Substitutions in a minibinder against a DUF3718 domain-containing protein

The binder covers an arginine-rich helix of a DUF3718 domain-containing protein, the loop that follows it and part of a nearby strand. This surface mixes positive charges with nonpolar patches. Structures and outcomes alike are computed, with each effect judged from a predicted complex and nothing measured in the laboratory.

Target sequence: MNQLIVASLALILTAGSAAAHPQAAKACDLTVNFGSYAMGIDRPTFTKVEQLLARDRGVARSDQQRWGREGEVTICVDTKRRADTTRLYSRIRALFPRKPRGPLTVETASGAKFQSPRSLPHG

Starting design, a helical minibinder of 71 residues: ESELERAEREFERFQEEPRQMYERYEERQRQGGGSASEEDEEEYIRIMFAQSDRWYEYYQYLRRRQAEQQQ

The two are predicted to dock like this:
């Protein structure tokens, strides 16, 4: 007898456990986001970014947060110095391929941001 | 060449050149060969990306105008 009520229950899906509580947590110095065009993330680019971050002496901390069902992931990076953030932004942006397999974004807390365009139809 | 096509080409050029430089830099590091000054390369990459951003903003402007003409 409650078929009309069932539709209203489909909307409360979760205060996601992946959502960081705003508990004095510092915003990331650098954020790298790996999305999907429906075929999963750009795995080769993700691997290159992981390797870069693992080797870089300016990285103080690096954490990954999944947020989708196709492997979507955000990397949150804290750096030792502000200059490390600027340098890492440039190096990571240089890793983004011309035709990414999913949307890629790199952003700093200071407001520098680059989002890879989807394939351009001409040129 | 249309202005839209030019803006797209210049954006891609200034985005692609830093990528090629970085790939060459990583290859030199793996081989342990001679090194270029990292500070000079970082400055050049930063400049190239600044140009890429300017062309991309212009490209986006042109795309908006084209969409407005189509309603």
């Amino acid at each position: 007898m409650n078929q009309l009520i069932v539709a209203s229950l489909a909307l409360i899906l979760t205060a996601g456990s992946a959502a960081a509580h705003p508990q004095a947590a510092k915003a990331c110095d650098l954020t790298v986001n790996f999305g999907s065009y429906a075929m999963g993330i750009d795995r080769p680019t993700f691997t290159k970014v992981e390797q870069l971050l693992a080797r870089d002496r300016g990285v103080a901390r690096s954490d990954q947060q999944r947020w989708g069902r196709e492997g979507e992931v955000t990397i949150c990076v804290d750096t030792k110095r502000r200059a490390d953030t600027t340098r890492l932004y440039s190096r990571i942006r240089a890793l983004f391929p011309r035709k990414p397999r999913g949307p890629l974004t790199v952003e700093t807390a200071s407001g520098a941001k680059f989002q890879s365009p989807r394939s351009l139809p001409h040129g | 060449e249309s202005e839209l096509e030019r803006a797209e080409r210049e954006f891609e050029r200034f985005q692609e050149e830093p990528r090629q430089m970085y790939e060459r830099y990583e290859e030199r590091q793996r081989q342990g060969g001679g090194s270029a000054s990292e500070e000079d390369e970082e400055e050049y990459i930063r400049i190239m990306f600044a140009q890429s951003d300017r062309w991309y903003e212009y490209y986006q402007y042109l795309r908006r105008r084209q969409a407005e003409q189509q309603q």

From the binder's first helix, Phe11 and Gln15 meet target Phe114, and Tyr22 rests against target Leu52, Arg91, Ala94 and Leu95. From the second, Phe49 covers target Ser90, Arg93 and Ala94. Binder Glu12, Glu42 and Asp53 form salt bridges with target Arg98, Arg91 and Arg93, respectively. Each candidate makes substitutions in the baseline, the best binder so far, and is compared with it.

The first candidate, Ile45→Leu, is predicted to bind worse. Ile45, on the second helix, only grazes target Ser90. The leucine variant cannot be placed reliably on the target, so its contacts offer no explanation.

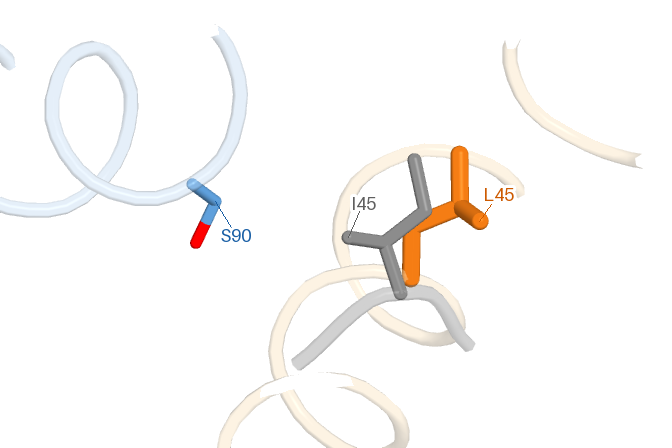
Ile45→Leu beside target Ser90, with the old side chain in gray, the new one in orange and the target in blue. Throughout, dashed lines are the polar contacts of just the one model drawn; a bond that most other predictions lack is treated as absent in the text.

For Phe11→Tyr/Glu23→Leu, the predicted effect is negative. Phe11 lies against target Phe114 and Pro117, while Glu23 has no stable partner. An added hydroxyl may suit that nonpolar patch poorly, but the new complex is uncertain and either substitution could be responsible.

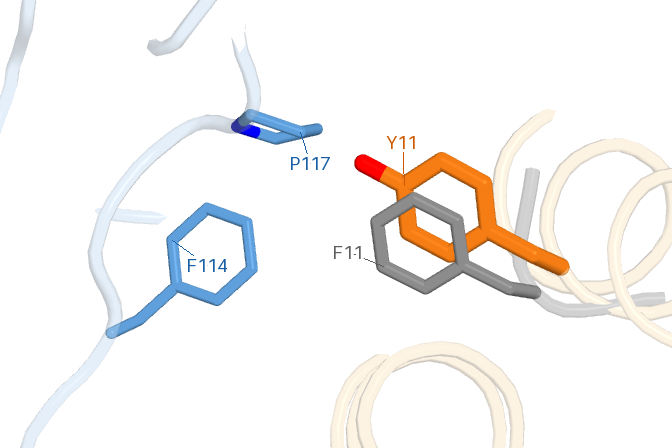
Phe11→Tyr overlaid on the baseline pose, with target Phe114 and Pro117.

Pro18→Ala/Glu23→Leu is expected to give a weaker binder. Both sit on the first helix, where Pro18 just brushes target Ala94. Alanine usually suits a helix better than proline, and with no dependable model of the complex the loss remains unexplained.

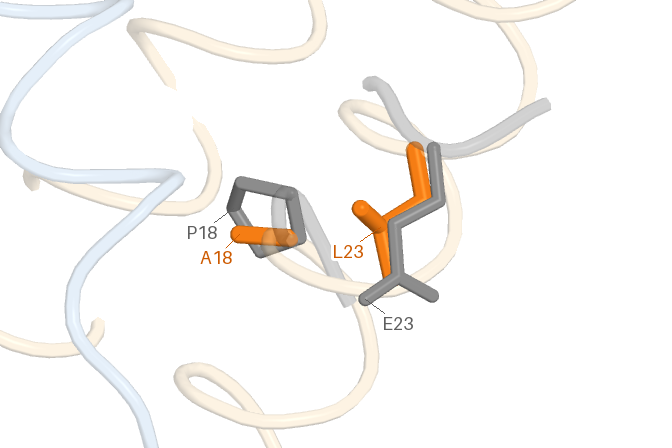
Pro18→Ala/Glu23→Leu overlaid on the baseline pose, with no target residue near enough to draw.

Glu26→Gln is predicted to diminish binding. It removes a negative charge from a first-helix position that has no lasting target contact. The variant's placement is unresolved, and the starting design remains the baseline.

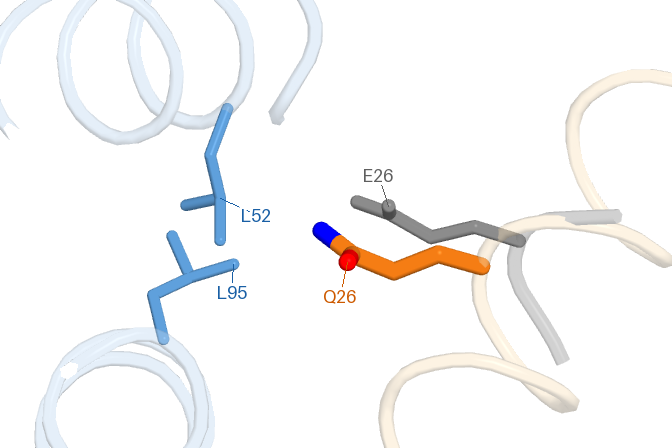
Glu26→Gln superimposed on the baseline pose, near target Leu52 and Leu95.

Glu42→Asp is predicted to boost binding. On the second helix, the shorter acid keeps the contact with target Arg87 and the salt bridge to Arg91, though it no longer packs against the latter. Binder Glu38 gains its own bridge to target Arg91 and binder Ile45 settles against target Ser90, while binder Arg19 loses target Ala94. The shorter side chain may let this helix sit more snugly. Asp42 enters the baseline.

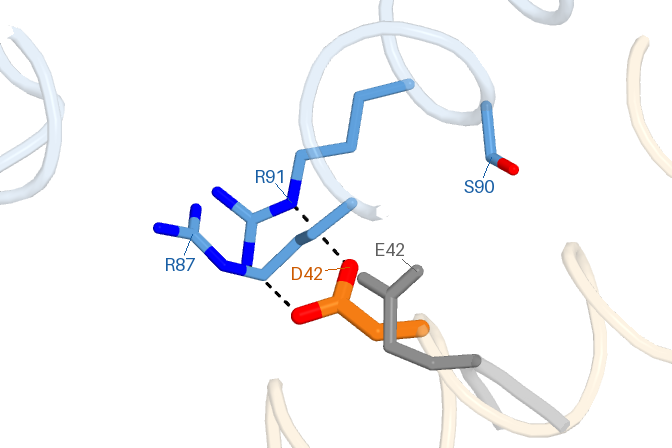
Glu42→Asp with target Arg87, Ser90 and Arg91.

With Asp42 present, Ile45→Leu is predicted to bind far worse. The isoleucine being replaced now rests on target Ser90, and the variant has no well-defined binding mode. Leucine moves the side-chain branch outward without changing size, but the contacts do not show why that is costly here.

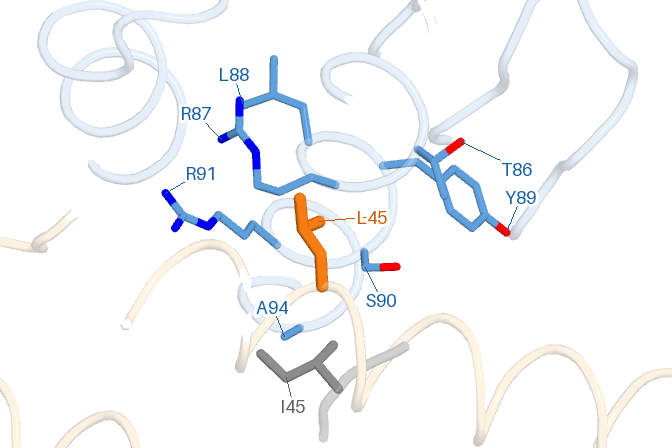
Ile45→Leu overlaid on the baseline pose, with target residues including Ser90, Arg91 and Ala94.

The predicted effect of Gln15→Asn/Gly33→Pro is strongly negative. Gln15 hydrogen-bonds to target Arg93 and leans on target Phe114, whereas Gly33 lies in a loop with no steady contact. Asparagine may fall short of its partner, or proline may strain the loop. The uncertain complex cannot distinguish the two.

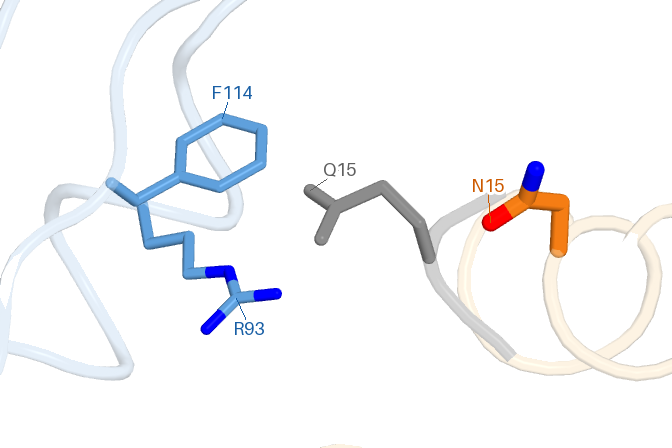
Gln15→Asn superimposed on the baseline pose, with target Arg93 and Phe114.

Arg19→Met/Asp42→Gln is expected to make a much weaker binder, and no reliable complex emerges. Arg19, on the first helix, hydrogen-bonds to the backbone of target Phe96 and lies along Pro97 and Arg98 of the same loop. Methionine cannot donate that bond, and glutamine cannot form a salt bridge with target Arg91, so either loss may contribute.

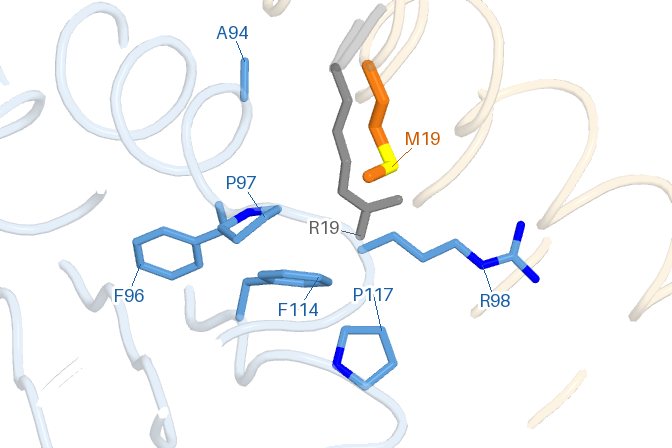
Arg19→Met overlaid on the baseline pose, with target residues including Phe96, Pro97 and Arg98.

Asp42→Glu/Phe49→Met is predicted to diminish binding sharply. The candidate restores the longer acid beside target Arg91 and removes the ring covering target Ser90, Arg93 and Ala94. Flexible methionine may cover that patch less well, but its contacts are unresolved and its effect is not isolated.

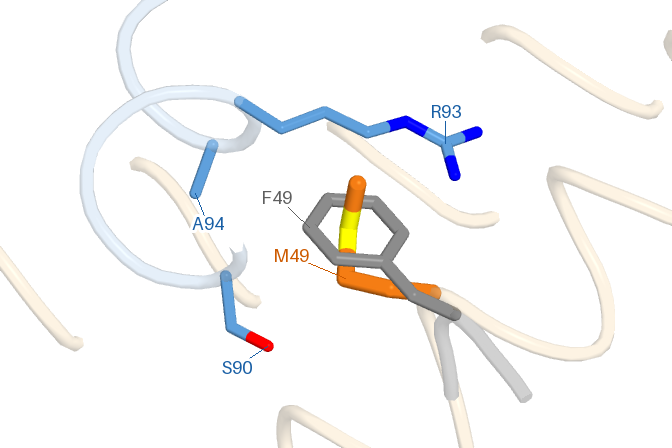
Phe49→Met with target Ser90, Arg93 and Ala94.

With Glu26→Asn, the design is predicted to bind far worse. Glu26 has no persistent target contact to lose, and the variant with the shorter, neutral amide cannot be positioned with confidence. The cause is unclear.

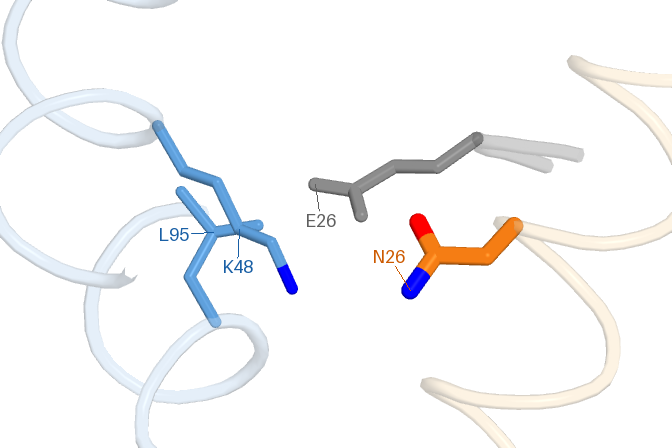
Glu26→Asn superimposed on the baseline pose, near target Lys48 and Leu95.

Arg46→Trp has a large negative predicted effect. Arg46, on the second helix, only skims target Thr86 and Ser90. A rigid, bulky indole may fit poorly at this polar edge, although there is no trustworthy complex to confirm it.

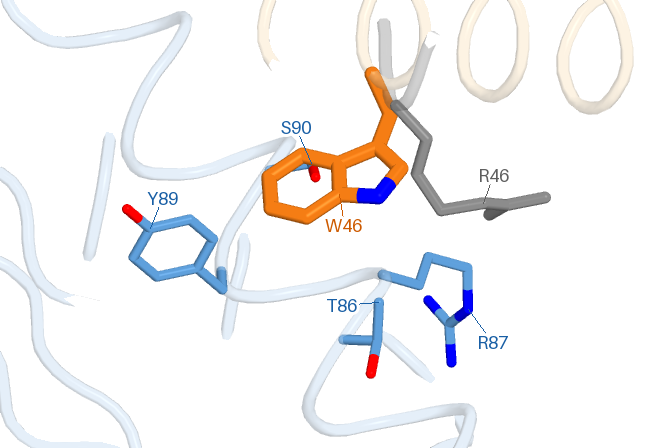
Arg46→Trp overlaid on the baseline pose, with target Thr86, Arg87, Tyr89 and Ser90.

The Gln15→Leu candidate is expected to be a much weaker binder, and its placement is uncertain. Leucine could in principle still touch target Phe114, but it cannot hydrogen-bond to target Arg93. This suggests that the amide matters, and the earlier asparagine candidate is consistent with a need for glutamine's reach as well.

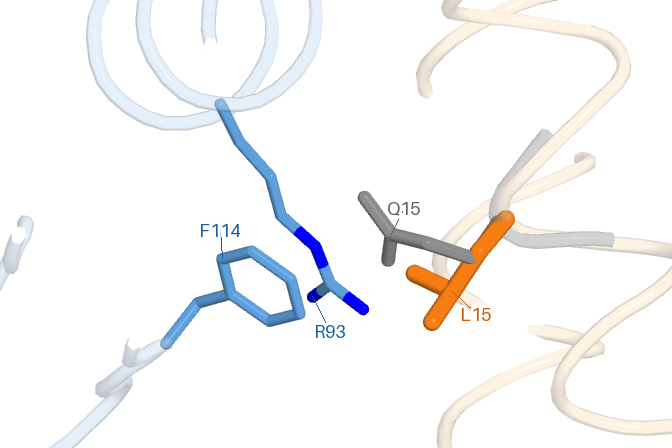
Gln15→Leu superimposed on the baseline pose, with target Arg93 and Phe114.

For Glu16→Gln/Asp42→Val, the predicted effect is strongly negative. Glu16, on the first helix, lightly touches target Arg98, while Asp42 pairs with target Arg91. Removing both acids plausibly reduces attraction to this basic surface, but the new contacts are uncertain and neither change can be singled out.

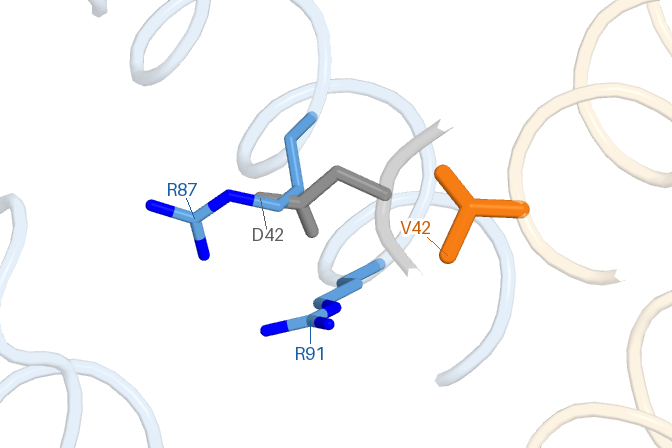
Asp42→Val with target Arg87 and Arg91.

Glu26→Gln/Ile45→Leu is predicted to bind far better. Where isoleucine met only target Ser90, Leu45 also reaches target Arg91 and Ala94. Gln26 comes into light contact with target Arg55 and Leu95, and binder Glu16 now rests against target Arg98. Leucine alone was strongly unfavorable on this baseline, and glutamine alone was unfavorable in the starting design, so the gain appears to depend on the combination. Gln26 may permit a seating in which leucine covers more of the target helix. Both substitutions join Asp42 in the baseline.

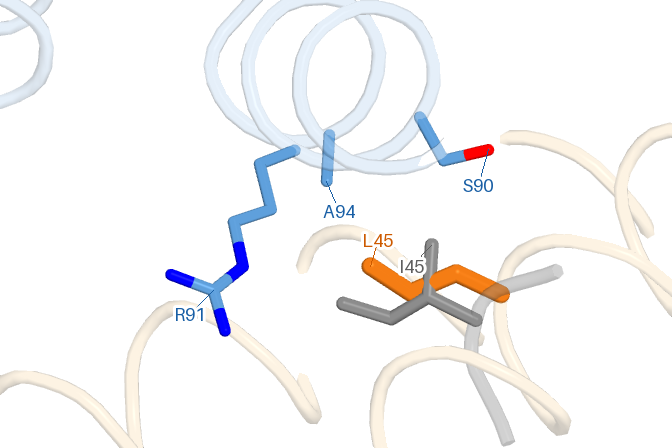
Ile45→Leu with target Ser90, Arg91 and Ala94.

Glu23→Leu on its own is predicted to diminish binding. The glutamate has no regular partner, and leucine makes only glancing contact with target Lys48 and Leu95, while binder Glu16 loses its packing against target Arg98. The added nonpolar surface probably stays too exposed to help.

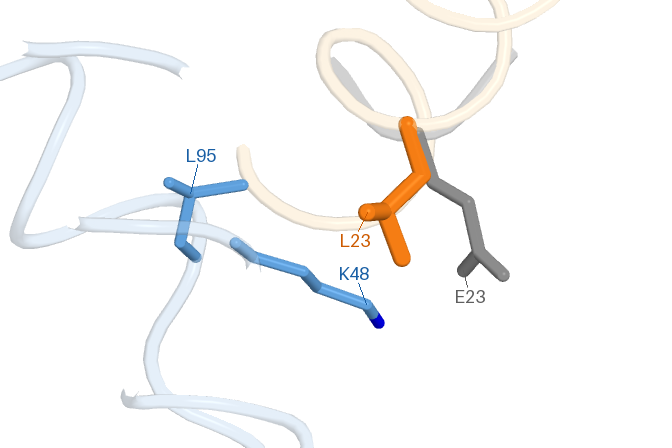
Glu23→Leu with target Lys48 and Leu95.

The reversion Asp42→Glu is expected to yield a far weaker binder. Aspartate's contacts with target Arg87 and Arg91 give way to a poorly defined complex. Since the charge is unchanged, length is the likely cause, and Gln26 and Leu45 appear to need the shorter acid alongside them.

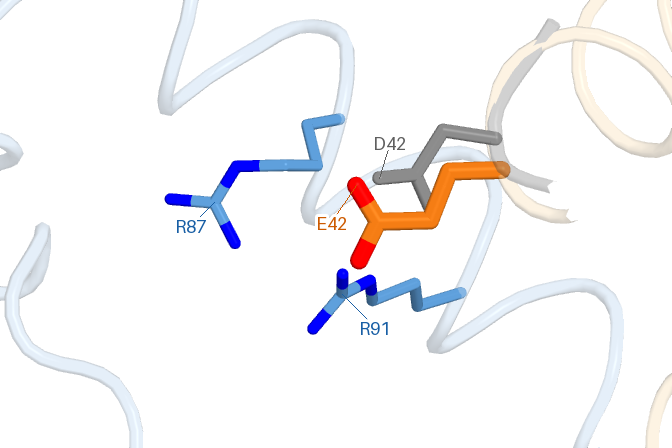
Asp42→Glu overlaid on the baseline pose, with target Arg87 and Arg91.

Glu38→His/Leu45→Val is predicted to bind much worse. Histidine removes a second-helix acid that pairs with target Arg91, and valine may be too short to span target Ser90, Arg91 and Ala94. The variant has no dependable placement, and the two effects cannot be separated.

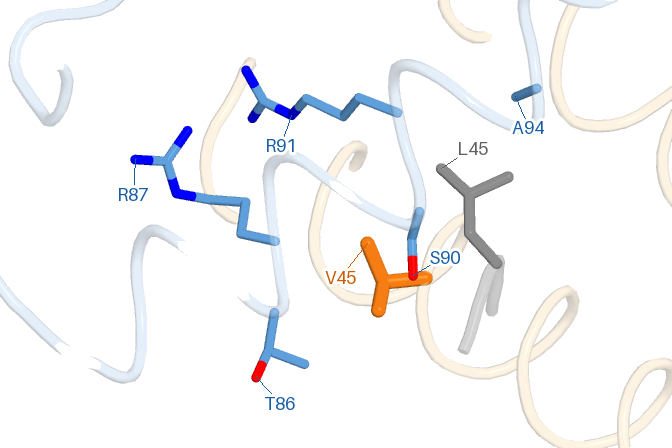
Leu45→Val superimposed on the baseline pose, with target residues including Ser90, Arg91 and Ala94.

The best design overall carries Glu26→Gln/Glu42→Asp/Ile45→Leu. It is predicted to bind far better than the starting design, through a confidently modelled interface.

Final sequence: ESELERAEREFERFQEEPRQMYERYQERQRQGGGSASEEDEDEYLRIMFAQSDRWYEYYQYLRRRQAEQQQ

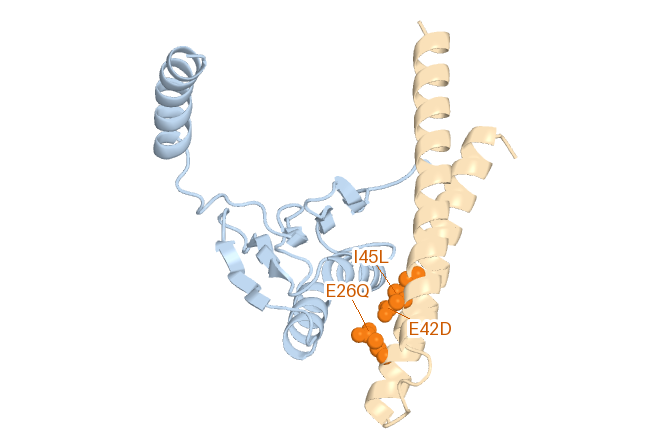
The final complex, with the target in pale blue, the binder in pale orange and the substituted side chains as orange spheres.

The predictions favor a binder that meets this target's arginines with acids: Glu12 for target Arg98, Asp53 for target Arg93, and both Glu38 and the short Asp42 for target Arg91. Between them, binder Tyr22, Leu45 and Phe49 supply aromatic and aliphatic bulk around target Ala94, with leucine favored only in the company of Gln26 and Asp42. Binder Phe11 and Gln15 cover target Phe114, and the glutamine also hydrogen-bonds to the side chain and backbone of target Arg93. The long side chains of binder Glu16 and Arg19 lie against the target loop. Binder positions 12, 22 and 53 are never varied, so their roles rest on modelled contacts alone.

The predictions disfavor a longer acid at binder position 42, leucine at 15 or 23, asparagine at 26 and tryptophan at 46, along with combinations that remove the acids facing target Arg91. These preferences can depend on context, since substitutions that are unfavorable separately can be predicted to boost binding together.